# Reading a Nanobody Interface: Edits Against a DUF2283 Domain Protein

## The starting binder and its three loops

The target is a DUF2283 domain-containing protein from Thermoprotei. The binder is a nanobody, a single antibody domain that usually meets its target through three loops: CDR1, CDR2 and CDR3. Residues are numbered sequentially along each chain as shown, not by an antibody scheme.

Target sequence: MSDQENKKFNIYDLNNLWIEYDKQNDSLYIYFAPENVEAEESFLIGDDVIVAVKDDSLISITIMNFSKRIGVELC

Starting design: DVQLQESGGGSVQAGGSLTLSCTASGLTNSRYLFGWYRQAPGKERELIATILDPDQINYKDSVQGRFIITRDNTGDNTKSTVTLQMNRLKPEDTAVYYCNTLDVNKKPWTWGQGTRVTVSS

Structure prediction before any mutation:
Amino acid sequence: MSDQENKKFNIYDLNNLWIEYDKQNDSLYIYFAPENVEAEESFLIGDDVIVAVKDDSLISITIMNFSKRIGVELC
Amino acid sequence: DVQLQESGGGSVQAGGSLTLSCTASGLTNSRYLFGWYRQAPGKERELIATILDPDQINYKDSVQGRFIITRDNTGDNTKSTVTLQMNRLKPEDTAVYYCNTLDVNKKPWTWGQGTRVTVSS
Repeated sequence: MSDQENKKFNIYDLNNLWIEYDKQNDSLYIYFAPENVEAEESFLIGDDVIVAVKDDSLISITIMNFSKRIGVELC
Repeated sequence: DVQLQESGGGSVQAGGSLTLSCTASGLTNSRYLFGWYRQAPGKERELIATILDPDQINYKDSVQGRFIITRDNTGDNTKSTVTLQMNRLKPEDTAVYYCNTLDVNKKPWTWGQGTRVTVSS
């Protein structure tokens, strides 16, 4: 193939949506899959966001430096 | 459980070089983000370099072109060494340097204890 196709990521499983804030590491974890689902591809977006994908579906997003990103001091 | 051990810190004159190492053990077949952070006296900890898989590397602008992060997976798959080669060091690079890692799917982060780097004028 001479051209690459753009990919769209579906949400892996909205019934497994959960969100956790890790205060020690100032990281927000957003999951669309059980923890035992392993990524086939992972992408570091800029220097502080990780997107994990399996079967062309988004399984998680990790946002580092979360409090600075949203402009909030978290105690 | 993942464990990290940093080494290689010390004192060096401005313009010099140091190499930091982060030896990881207890790795699984998962994907790991490794990062180097630093915290200068009176400053917040800042992320300066990351490596996710050998070809996804980012640097903070202040170290771009001077620092090189690499990861070596030779040997068994439960261990890895992540290296930060620091060149053309400046007094502003004086800090405690930390490595960390995140299992992309299974958190939590694991942090090393830190290694001190001092760059003299």

Every structure and every effect described here comes from a prediction model, not from measurement, and real binding may differ.

The starting design has no reliable placement on the target: the model builds a complex but does not commit to it. We therefore cannot say which target residues its loops touch. Each new design edits the best one so far, called the incumbent, and replaces it only if predicted to bind better.

## CDR2 and CDR3 on the starting binder

The first design makes one edit in CDR2, Gln56 to Val. Judged against the incumbent, its predicted hold on the target is looser. The edit swaps a polar side chain that can hydrogen bond for a smaller, nonpolar one. Neither version is placed with confidence, so the contacts cannot explain the result. The starting binder stays the incumbent.

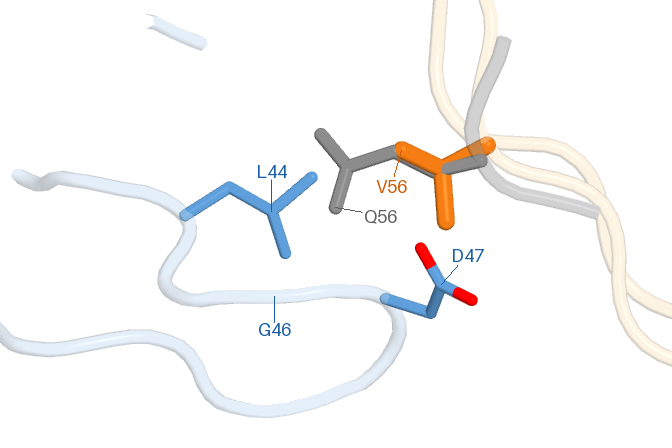
Close-up of Gln56 to Val, with the old side chain in gray, the new one in orange and target residues Leu44, Gly46 and Asp47 in blue; the old binder is laid onto the new pose. Throughout, dashed lines are the polar contacts of just the one model drawn; the discussion ignores those that don't recur across predictions.

Next come two neighboring edits in CDR3, Lys106 to His and Lys107 to Trp. The predicted interaction between the target and this design suffers. Together they remove two flexible, positively charged side chains and add two aromatic rings. With no trustworthy contacts before or after, the cause stays open, and the incumbent is unchanged.

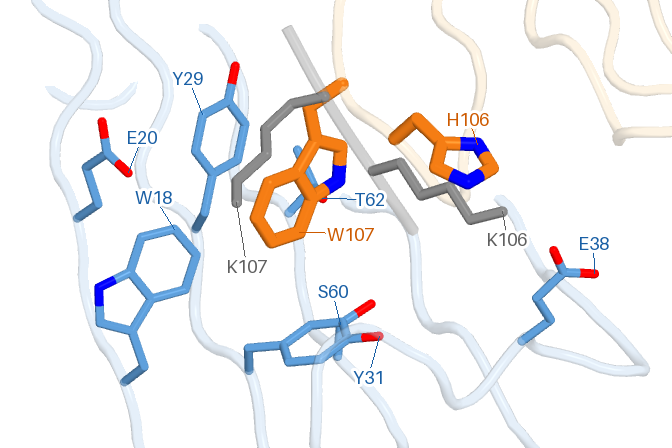
Close-up of Lys106 to His and Lys107 to Trp, with target residues including Glu20, Tyr29, Tyr31 and Glu38.

The next design pairs Leu52 to Val in CDR2 with Val104 to Arg in CDR3. Predicted binding after these edits is weaker. One edit trims a nonpolar side chain; the other puts a long, charged one where a small, nonpolar one was. The pose is again uncertain, so neither edit can be singled out, and both are dropped.

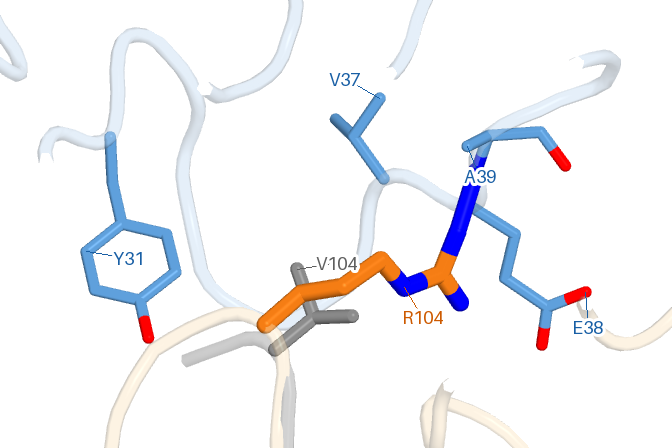
Close-up of Val104 to Arg, with target residues Tyr31, Val37, Glu38 and Ala39; the old binder is laid onto the new pose.

Gln56 to Val now returns, joined by Asn105 to Arg in CDR3. With both introduced, the binder's predicted affinity for the target falls. Asn105 is small and polar, while Arg is long and positively charged. No dependable contacts show what either residue does here, and the starting binder remains the incumbent.

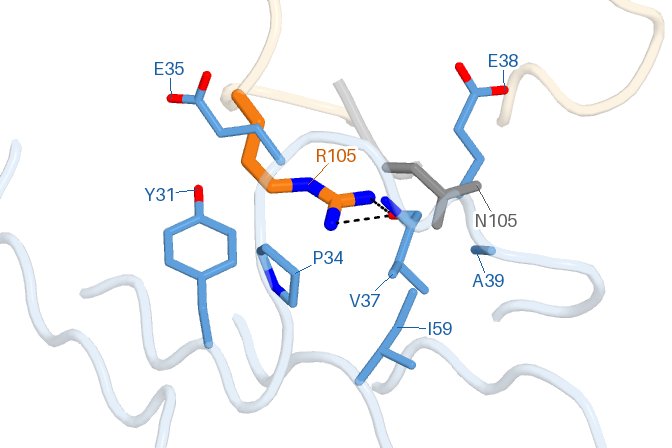
Close-up of Asn105 to Arg, with target residues including Tyr31, Glu35, Glu38 and Ala39; the old binder is laid onto the new pose.

Two aromatic edits follow, Leu52 to Phe in CDR2 and Val104 to Phe in CDR3. They yield a binder predicted to grip the target less firmly than the incumbent. Both positions stay nonpolar but become bulkier. Without a settled pose, we cannot tell whether size is the trouble. Neither edit is kept.

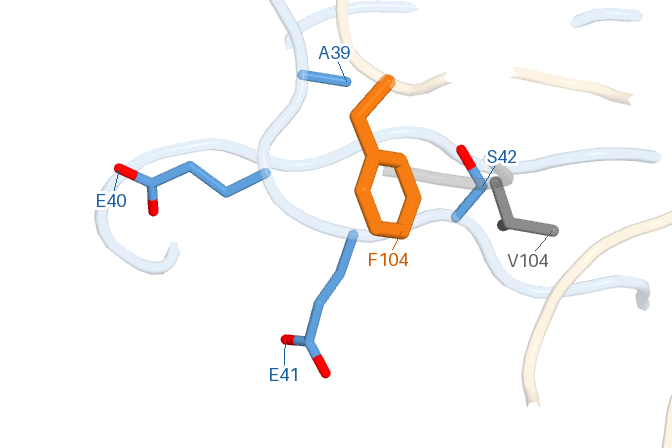
Close-up of Val104 to Phe, with target residues Ala39, Glu40, Glu41 and Ser42; the old binder is laid onto the new pose.

## CDR1: residues 31 and 33

Attention moves to CDR1 with a single edit, Arg31 to Leu. Binding-wise, this design is predicted to be far improved. The model now places the binder with confidence, and Leu31 lies against the target's Ala39, Glu40 and Glu41. A nonpolar side chain plausibly suits Ala39, though charge alone would have favored Arg beside two Glu residues. Because Arg31 had no reliable pose, the comparison is incomplete. The edit is carried forward, and this design is the new incumbent.

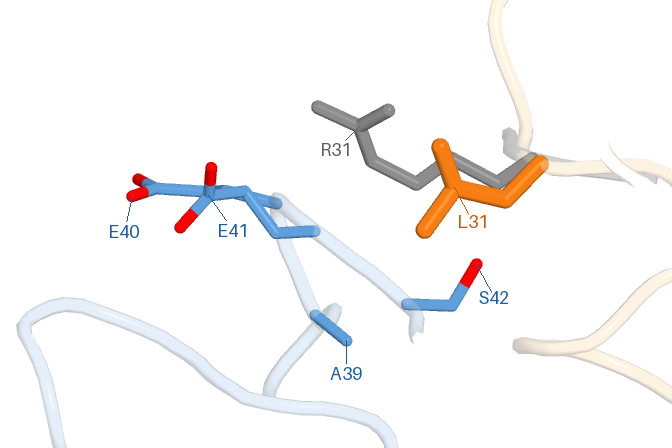
Close-up of Arg31 to Leu, with target residues Ala39, Glu40, Glu41 and Ser42.

Two residues along, the next edit is Leu33 to Pro. Judged against the incumbent, this design's predicted hold on the target is looser. Leu33 rests on the target's Ile50 and Met64; Pro33 keeps only Ile50. Elsewhere, Gln56 loses a hydrogen bond to the backbone of Ser42, Lys106 loses its salt bridge (a pairing of opposite charges) with Glu38, and Val104 shifts from Ile50 to Ala52. Pro is smaller than Leu, which may be why Met64 is left uncovered. Leu33 stays.

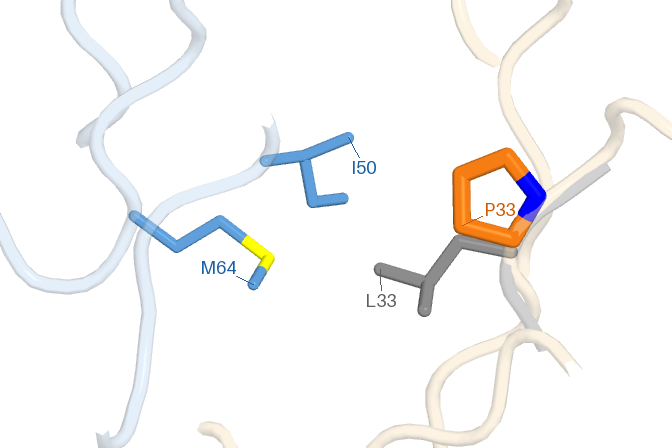
Close-up of Leu33 to Pro, with target residues Ile50 and Met64.

## CDR2 and its CDR3 partners

Back in CDR2, the next design makes the edit Gln56 to Arg. The predicted interaction between the target and this design suffers badly. In the incumbent, the Gln56 side chain hydrogen bonds to the backbone of the target's Ser42 and Leu44 and rests on Phe43. With Arg56, the confident pose is gone. The longer, charged side chain may not fit where Gln sits. Gln56 is retained.

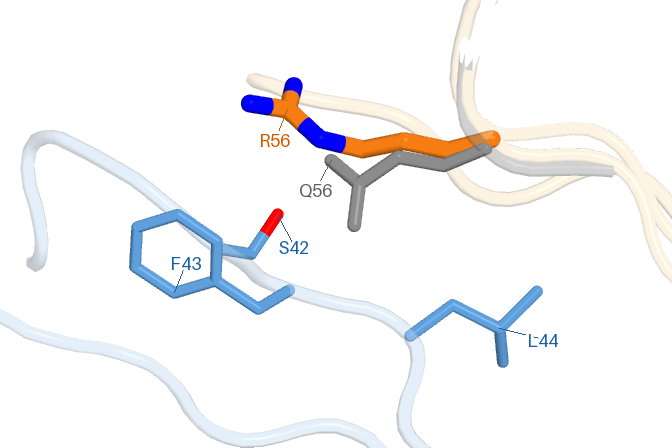
Close-up of Gln56 to Arg, with target residues Ser42, Phe43 and Leu44; the variant is laid onto the earlier design's pose.

Leu52 to Glu in CDR2 is then combined with Lys106 to Gln in CDR3. Predicted binding after the pair is weaker. Leu52 covers the target's Ser42, Phe43 and Leu44, whereas Glu52 only hydrogen bonds to Ser42. Gln106 has little contact with Glu38, where Lys106 made a salt bridge. Gln56 and Asn58 also lose contacts, while Val104 gains one with Ser42. A charged side chain is probably a poor cover for Phe43 and Leu44, but the edits came together, so the blame cannot be divided. Neither is adopted.

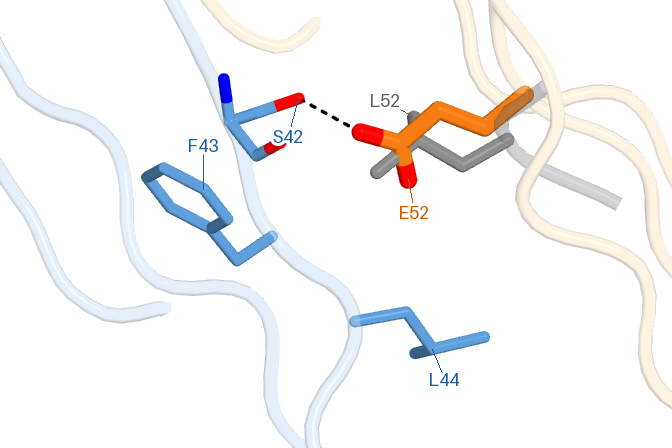
Close-up of Leu52 to Glu, with target residues Ser42, Phe43 and Leu44.

Another pair spans the same loops: Asn58 to Arg in CDR2 and Val104 to Ile in CDR3. With both introduced, the binder's predicted affinity for the target rises. Asn58 touches only the target's Asp47, with a hydrogen bond. Arg58 adds a salt bridge to Asp47, hydrogen bonds to the backbone of Leu44 and Gly46, and lies against all three residues. Ile104 stays on Ile50, as Val104 did, and Leu33 now also reaches Leu44. Arg's length and positive charge plausibly help beside Asp47, though the pair is not separated. Both edits are carried forward in a new incumbent.

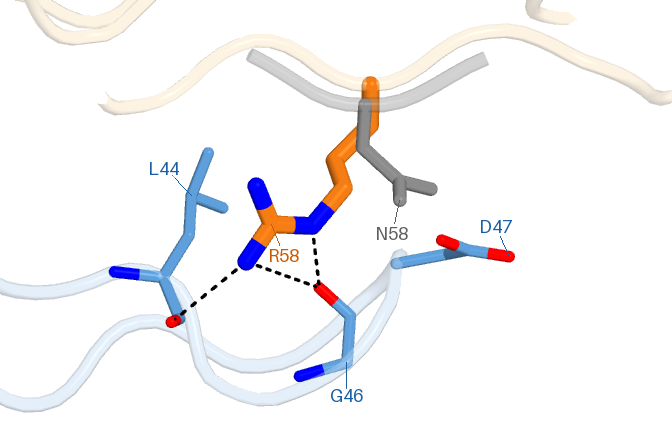
Close-up of Asn58 to Arg, with target residues Leu44, Gly46 and Asp47.

Asp53 to Tyr in CDR2 comes next, along with Lys107 to Arg in CDR3. They yield a binder predicted to grip the target less firmly than the incumbent. Residue 53 has no steady contact in either version. Both Lys107 and Arg107 lie against the target's Tyr29 and Tyr31, but the hydrogen bond moves from Ser60 to Tyr31. Gln56 even gains contact with Leu44. These contacts do not explain the decline, and the incumbent stands.

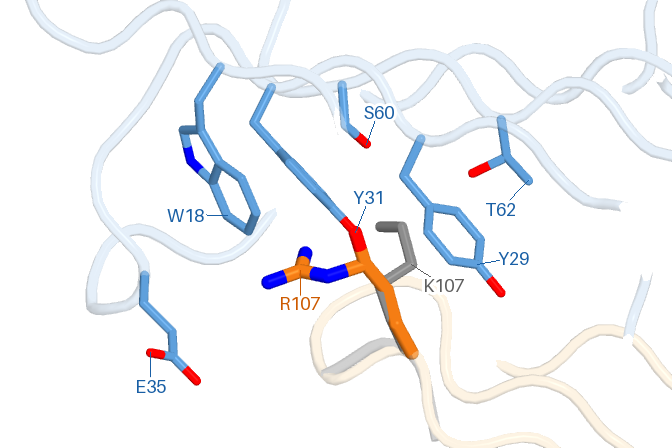
Close-up of Lys107 to Arg, with target residues including Tyr29, Tyr31, Glu35 and Ser60.

The next design joins Gln56 to Leu in CDR2 with Ile104 to Phe in CDR3. Binding-wise, it is predicted to be severely impaired. Gln56 had been bonding to the backbone of the target's Ser42 and Leu44, and Ile104 had been resting on Ile50; now neither position has a confident pose. Leu cannot make Gln's side-chain hydrogen bonds, which may contribute, but Phe104 could matter too. Both edits are set aside.

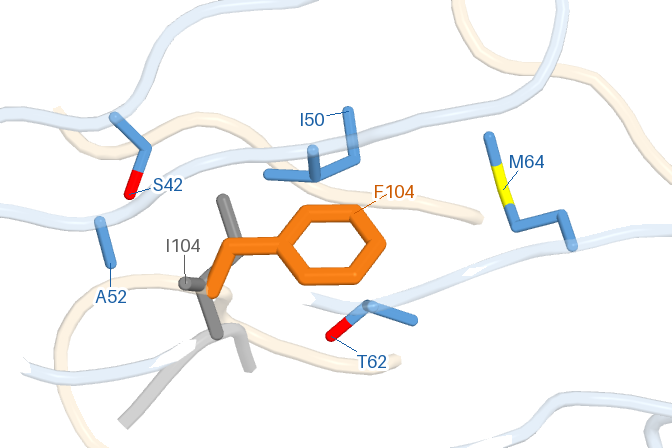
Close-up of Ile104 to Phe, with target residues including Ser42, Ile50, Ala52 and Met64.

Still in CDR2, a single edit changes Pro54 to Asn. Judged against the incumbent, this design's predicted hold on the target is neither firmer nor looser, to within a small margin. Pro54 has no steady contact, while Asn54 hydrogen bonds to the backbone of Ser42. Yet Gln56 gives up its own bond to that backbone, Arg58 loses one to Leu44, and Leu33 leaves Leu44 as Gln56 moves onto it. The gains and losses may roughly cancel. The incumbent keeps Pro54.

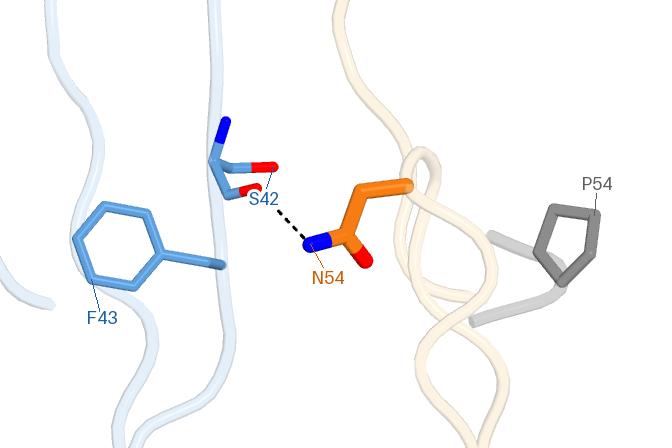
Close-up of Pro54 to Asn, with target residues Ser42 and Phe43; the old binder is laid onto the new pose.

## CDR1 again, with partners in the other loops

Leu33 to Asn in CDR1 is now paired with Leu102 to Gly in CDR3. The predicted interaction between the target and this design suffers greatly. Leu33 covers the target's Leu44, Ile50 and Met64; Asn33 keeps only Ile50. Leu102 had slight contact at most, and Gly102 has none that lasts. The salt bridges from Arg58 to Asp47 and from Lys106 to Glu38 also disappear. Polar Asn is likely a poor match for this nonpolar patch, though Gly102 may share the blame. The incumbent is unchanged.

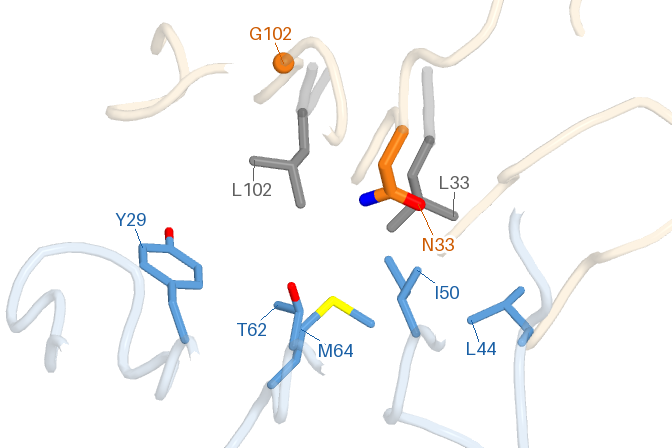
Close-up of Leu33 to Asn and Leu102 to Gly, with target residues including Leu44, Ile50 and Met64.

Two CDR1 edits are then made at once, Leu31 to Tyr and Leu33 to Ile. Predicted binding after them is much weaker. Tyr31 still meets the target's Ala39 and Glu40, and gains Ser42 and a hydrogen bond to the backbone of Glu40, but it leaves Glu41. Ile33 keeps Leu44 and Ile50 but loses Met64. Again, the salt bridges to Asp47 and Glu38 vanish. The different shapes of the new side chains may disturb the fit, but the pair hides which matters more. Both Leu residues stay.

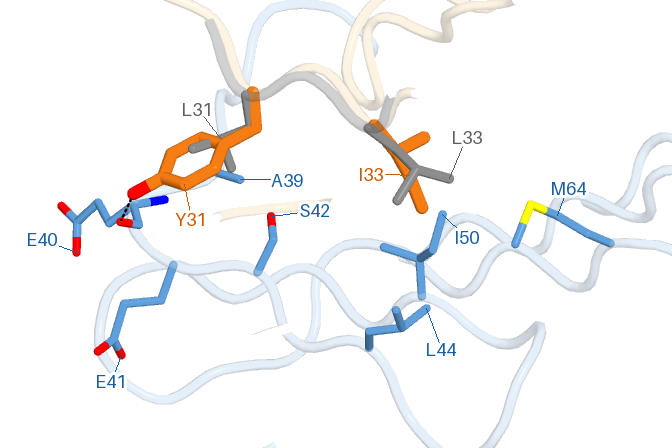
Close-up of Leu31 to Tyr and Leu33 to Ile, with target residues including Ala39, Glu40, Leu44, Ile50 and Met64.

The following design takes Leu31 to Ser in CDR1 and Arg58 to Leu in CDR2. With these introduced, the binder's predicted affinity for the target falls sharply. Ser31 has only a faint contact with Ser42, in place of Leu31's cover over Ala39, Glu40 and Glu41. Leu58 still touches Leu44 and Asp47 but cannot form the hydrogen bonds or salt bridge of Arg58. Both losses are plausible causes, and their shares are unknown. The incumbent retains Leu31 and Arg58.

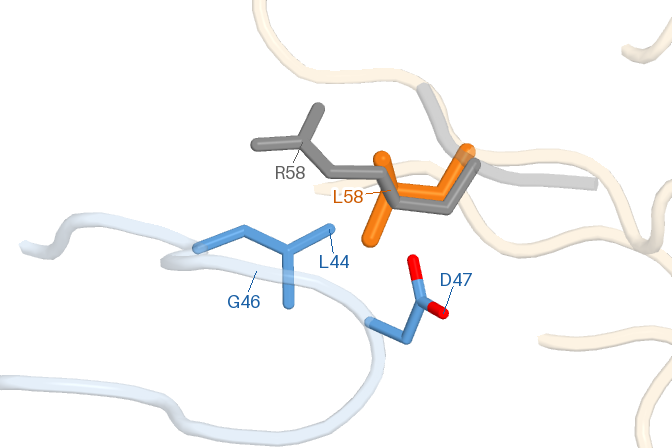
Close-up of Arg58 to Leu, with target residues Leu44, Gly46 and Asp47.

## CDR3 and its neighbors

Lys107 to Arg reappears in CDR3, this time beside Pro108 to Val. The two edits yield a binder predicted to grip the target more firmly than the incumbent. Arg107 keeps the contact with the target's Tyr29 and Tyr31, hydrogen bonds to Tyr31, and forms salt bridges with Glu20 and Glu35. Residue 108 has no steady contact before or after. The backbone of Asn105 gains a hydrogen bond to Tyr31, while Trp111 loses one to Asn25. Arg's positive charge plausibly suits the two Glu residues, but Val108 could act indirectly. Both edits are kept, giving a new incumbent.

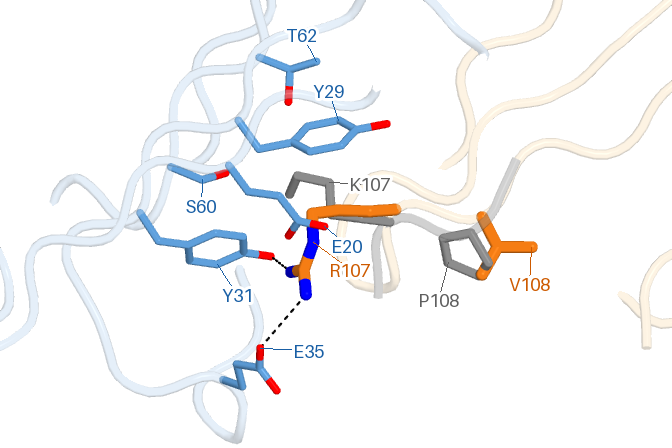
Close-up of Lys107 to Arg and Pro108 to Val, with target residues including Glu20, Tyr29, Tyr31 and Glu35.

Gln56 to Arg is tried again in CDR2, now with Ile104 to Gly in CDR3. Binding-wise, this design is predicted to be badly impaired. The incumbent's Gln56 bonds to the backbone of Ser42 and Leu44, and its Ile104 rests on the target's Ile50. Neither replacement has a confident pose. Gly has no side chain to cover Ile50, which may add to the problem at 56, but the two effects cannot be separated. Neither edit survives.

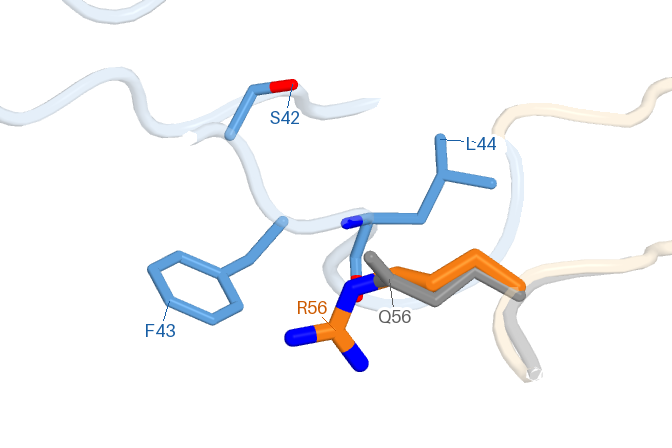
Close-up of Gln56 to Arg, with target residues Ser42, Phe43 and Leu44; the variant is laid onto the earlier design's pose.

Another design combines Leu31 to Ala in CDR1 with Arg107 to Gln in CDR3. Judged against the incumbent, its predicted hold on the target is looser. Ala31 has only a passing contact with Ser42. Gln107 keeps Tyr29 and Tyr31, including the hydrogen bond to Tyr31, but loses the salt bridges to Glu20 and Glu35. Asn105 also loses its contacts with Tyr31 and Ala39. Ala is small and Gln is uncharged, so either edit could contribute. The incumbent stands.

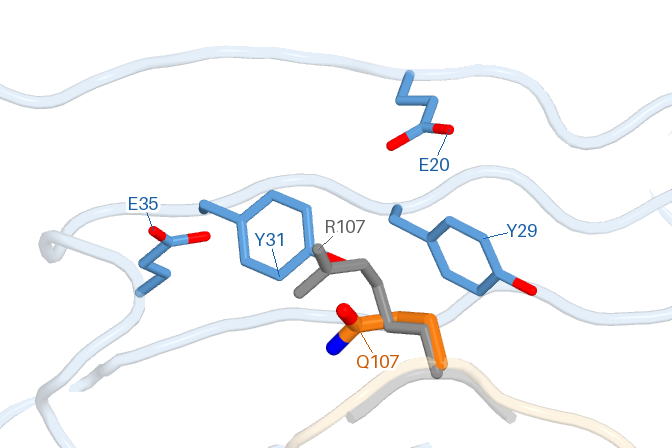
Close-up of Arg107 to Gln, with target residues Glu20, Tyr29, Tyr31 and Glu35.

## The finished complex

The best design is therefore the one that introduced Arg107 and Val108, which also carries Leu31, Arg58 and Ile104. It is predicted to bind far better than the starting binder, and its pose is confident.

Final design: DVQLQESGGGSVQAGGSLTLSCTASGLTNSLYLFGWYRQAPGKERELIATILDPDQIRYKDSVQGRFIITRDNTGDNTKSTVTLQMNRLKPEDTAVYYCNTLDINKRVWTWGQGTRVTVSS

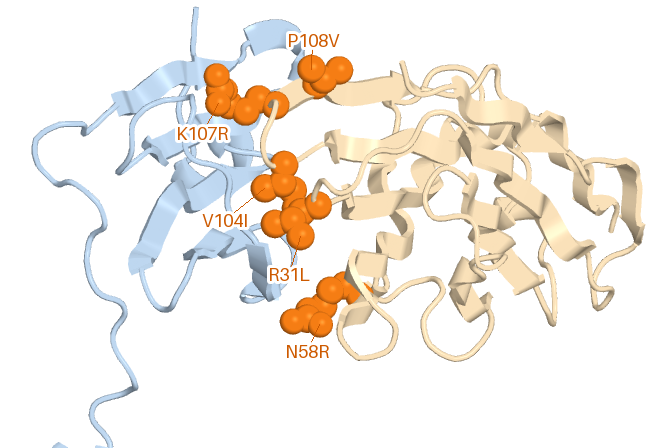
The whole final complex, with the target in pale blue, the binder in pale orange and the side chains that differ from the start as orange spheres.

## What this target wants from a binder

The predictions favor nonpolar cover along one stretch of the target. Leu31 serves Ala39, Glu40 and Glu41; Leu33 serves Leu44, Ile50 and Met64; Leu52 serves Ser42, Phe43 and Leu44; and Ile104 serves Ile50. At 33, Pro alone is predicted to weaken binding, and Asn and Ile do no better in pairs. At 31, Leu is the clear gain over Arg, while Ser, Ala and Tyr appear only in weaker pairs. Charge at 52 and Phe or Gly at 104 look unpromising, but those edits also came with partners.

Gln56 calls for a side chain that can hydrogen bond to the backbone of Ser42 and Leu44 without being too large or charged. Arg there, tested alone, costs the confident pose, and Val and Leu fare no better in the designs that carry them.

Positive charge belongs at the edges. Arg58 suits the neighborhood of Asp47, and Arg107 can pair with Glu20 and Glu35 while lying against Tyr29 and Tyr31. The evidence for each comes from paired edits, and Arg107 also appeared in a weaker design beside Tyr53, so its benefit may depend on its surroundings. Asn105, which contacts Tyr31, Glu38 and Ala39, is best left alone, though its one replacement was tested before the pose was settled.

Finally, a new contact is not automatically a gain: Asn54 adds a hydrogen bond while others disappear, and predicted binding barely moves. The safest course is to protect the nonpolar center and Gln56, place positive charge near the acidic residues, and test paired edits one at a time.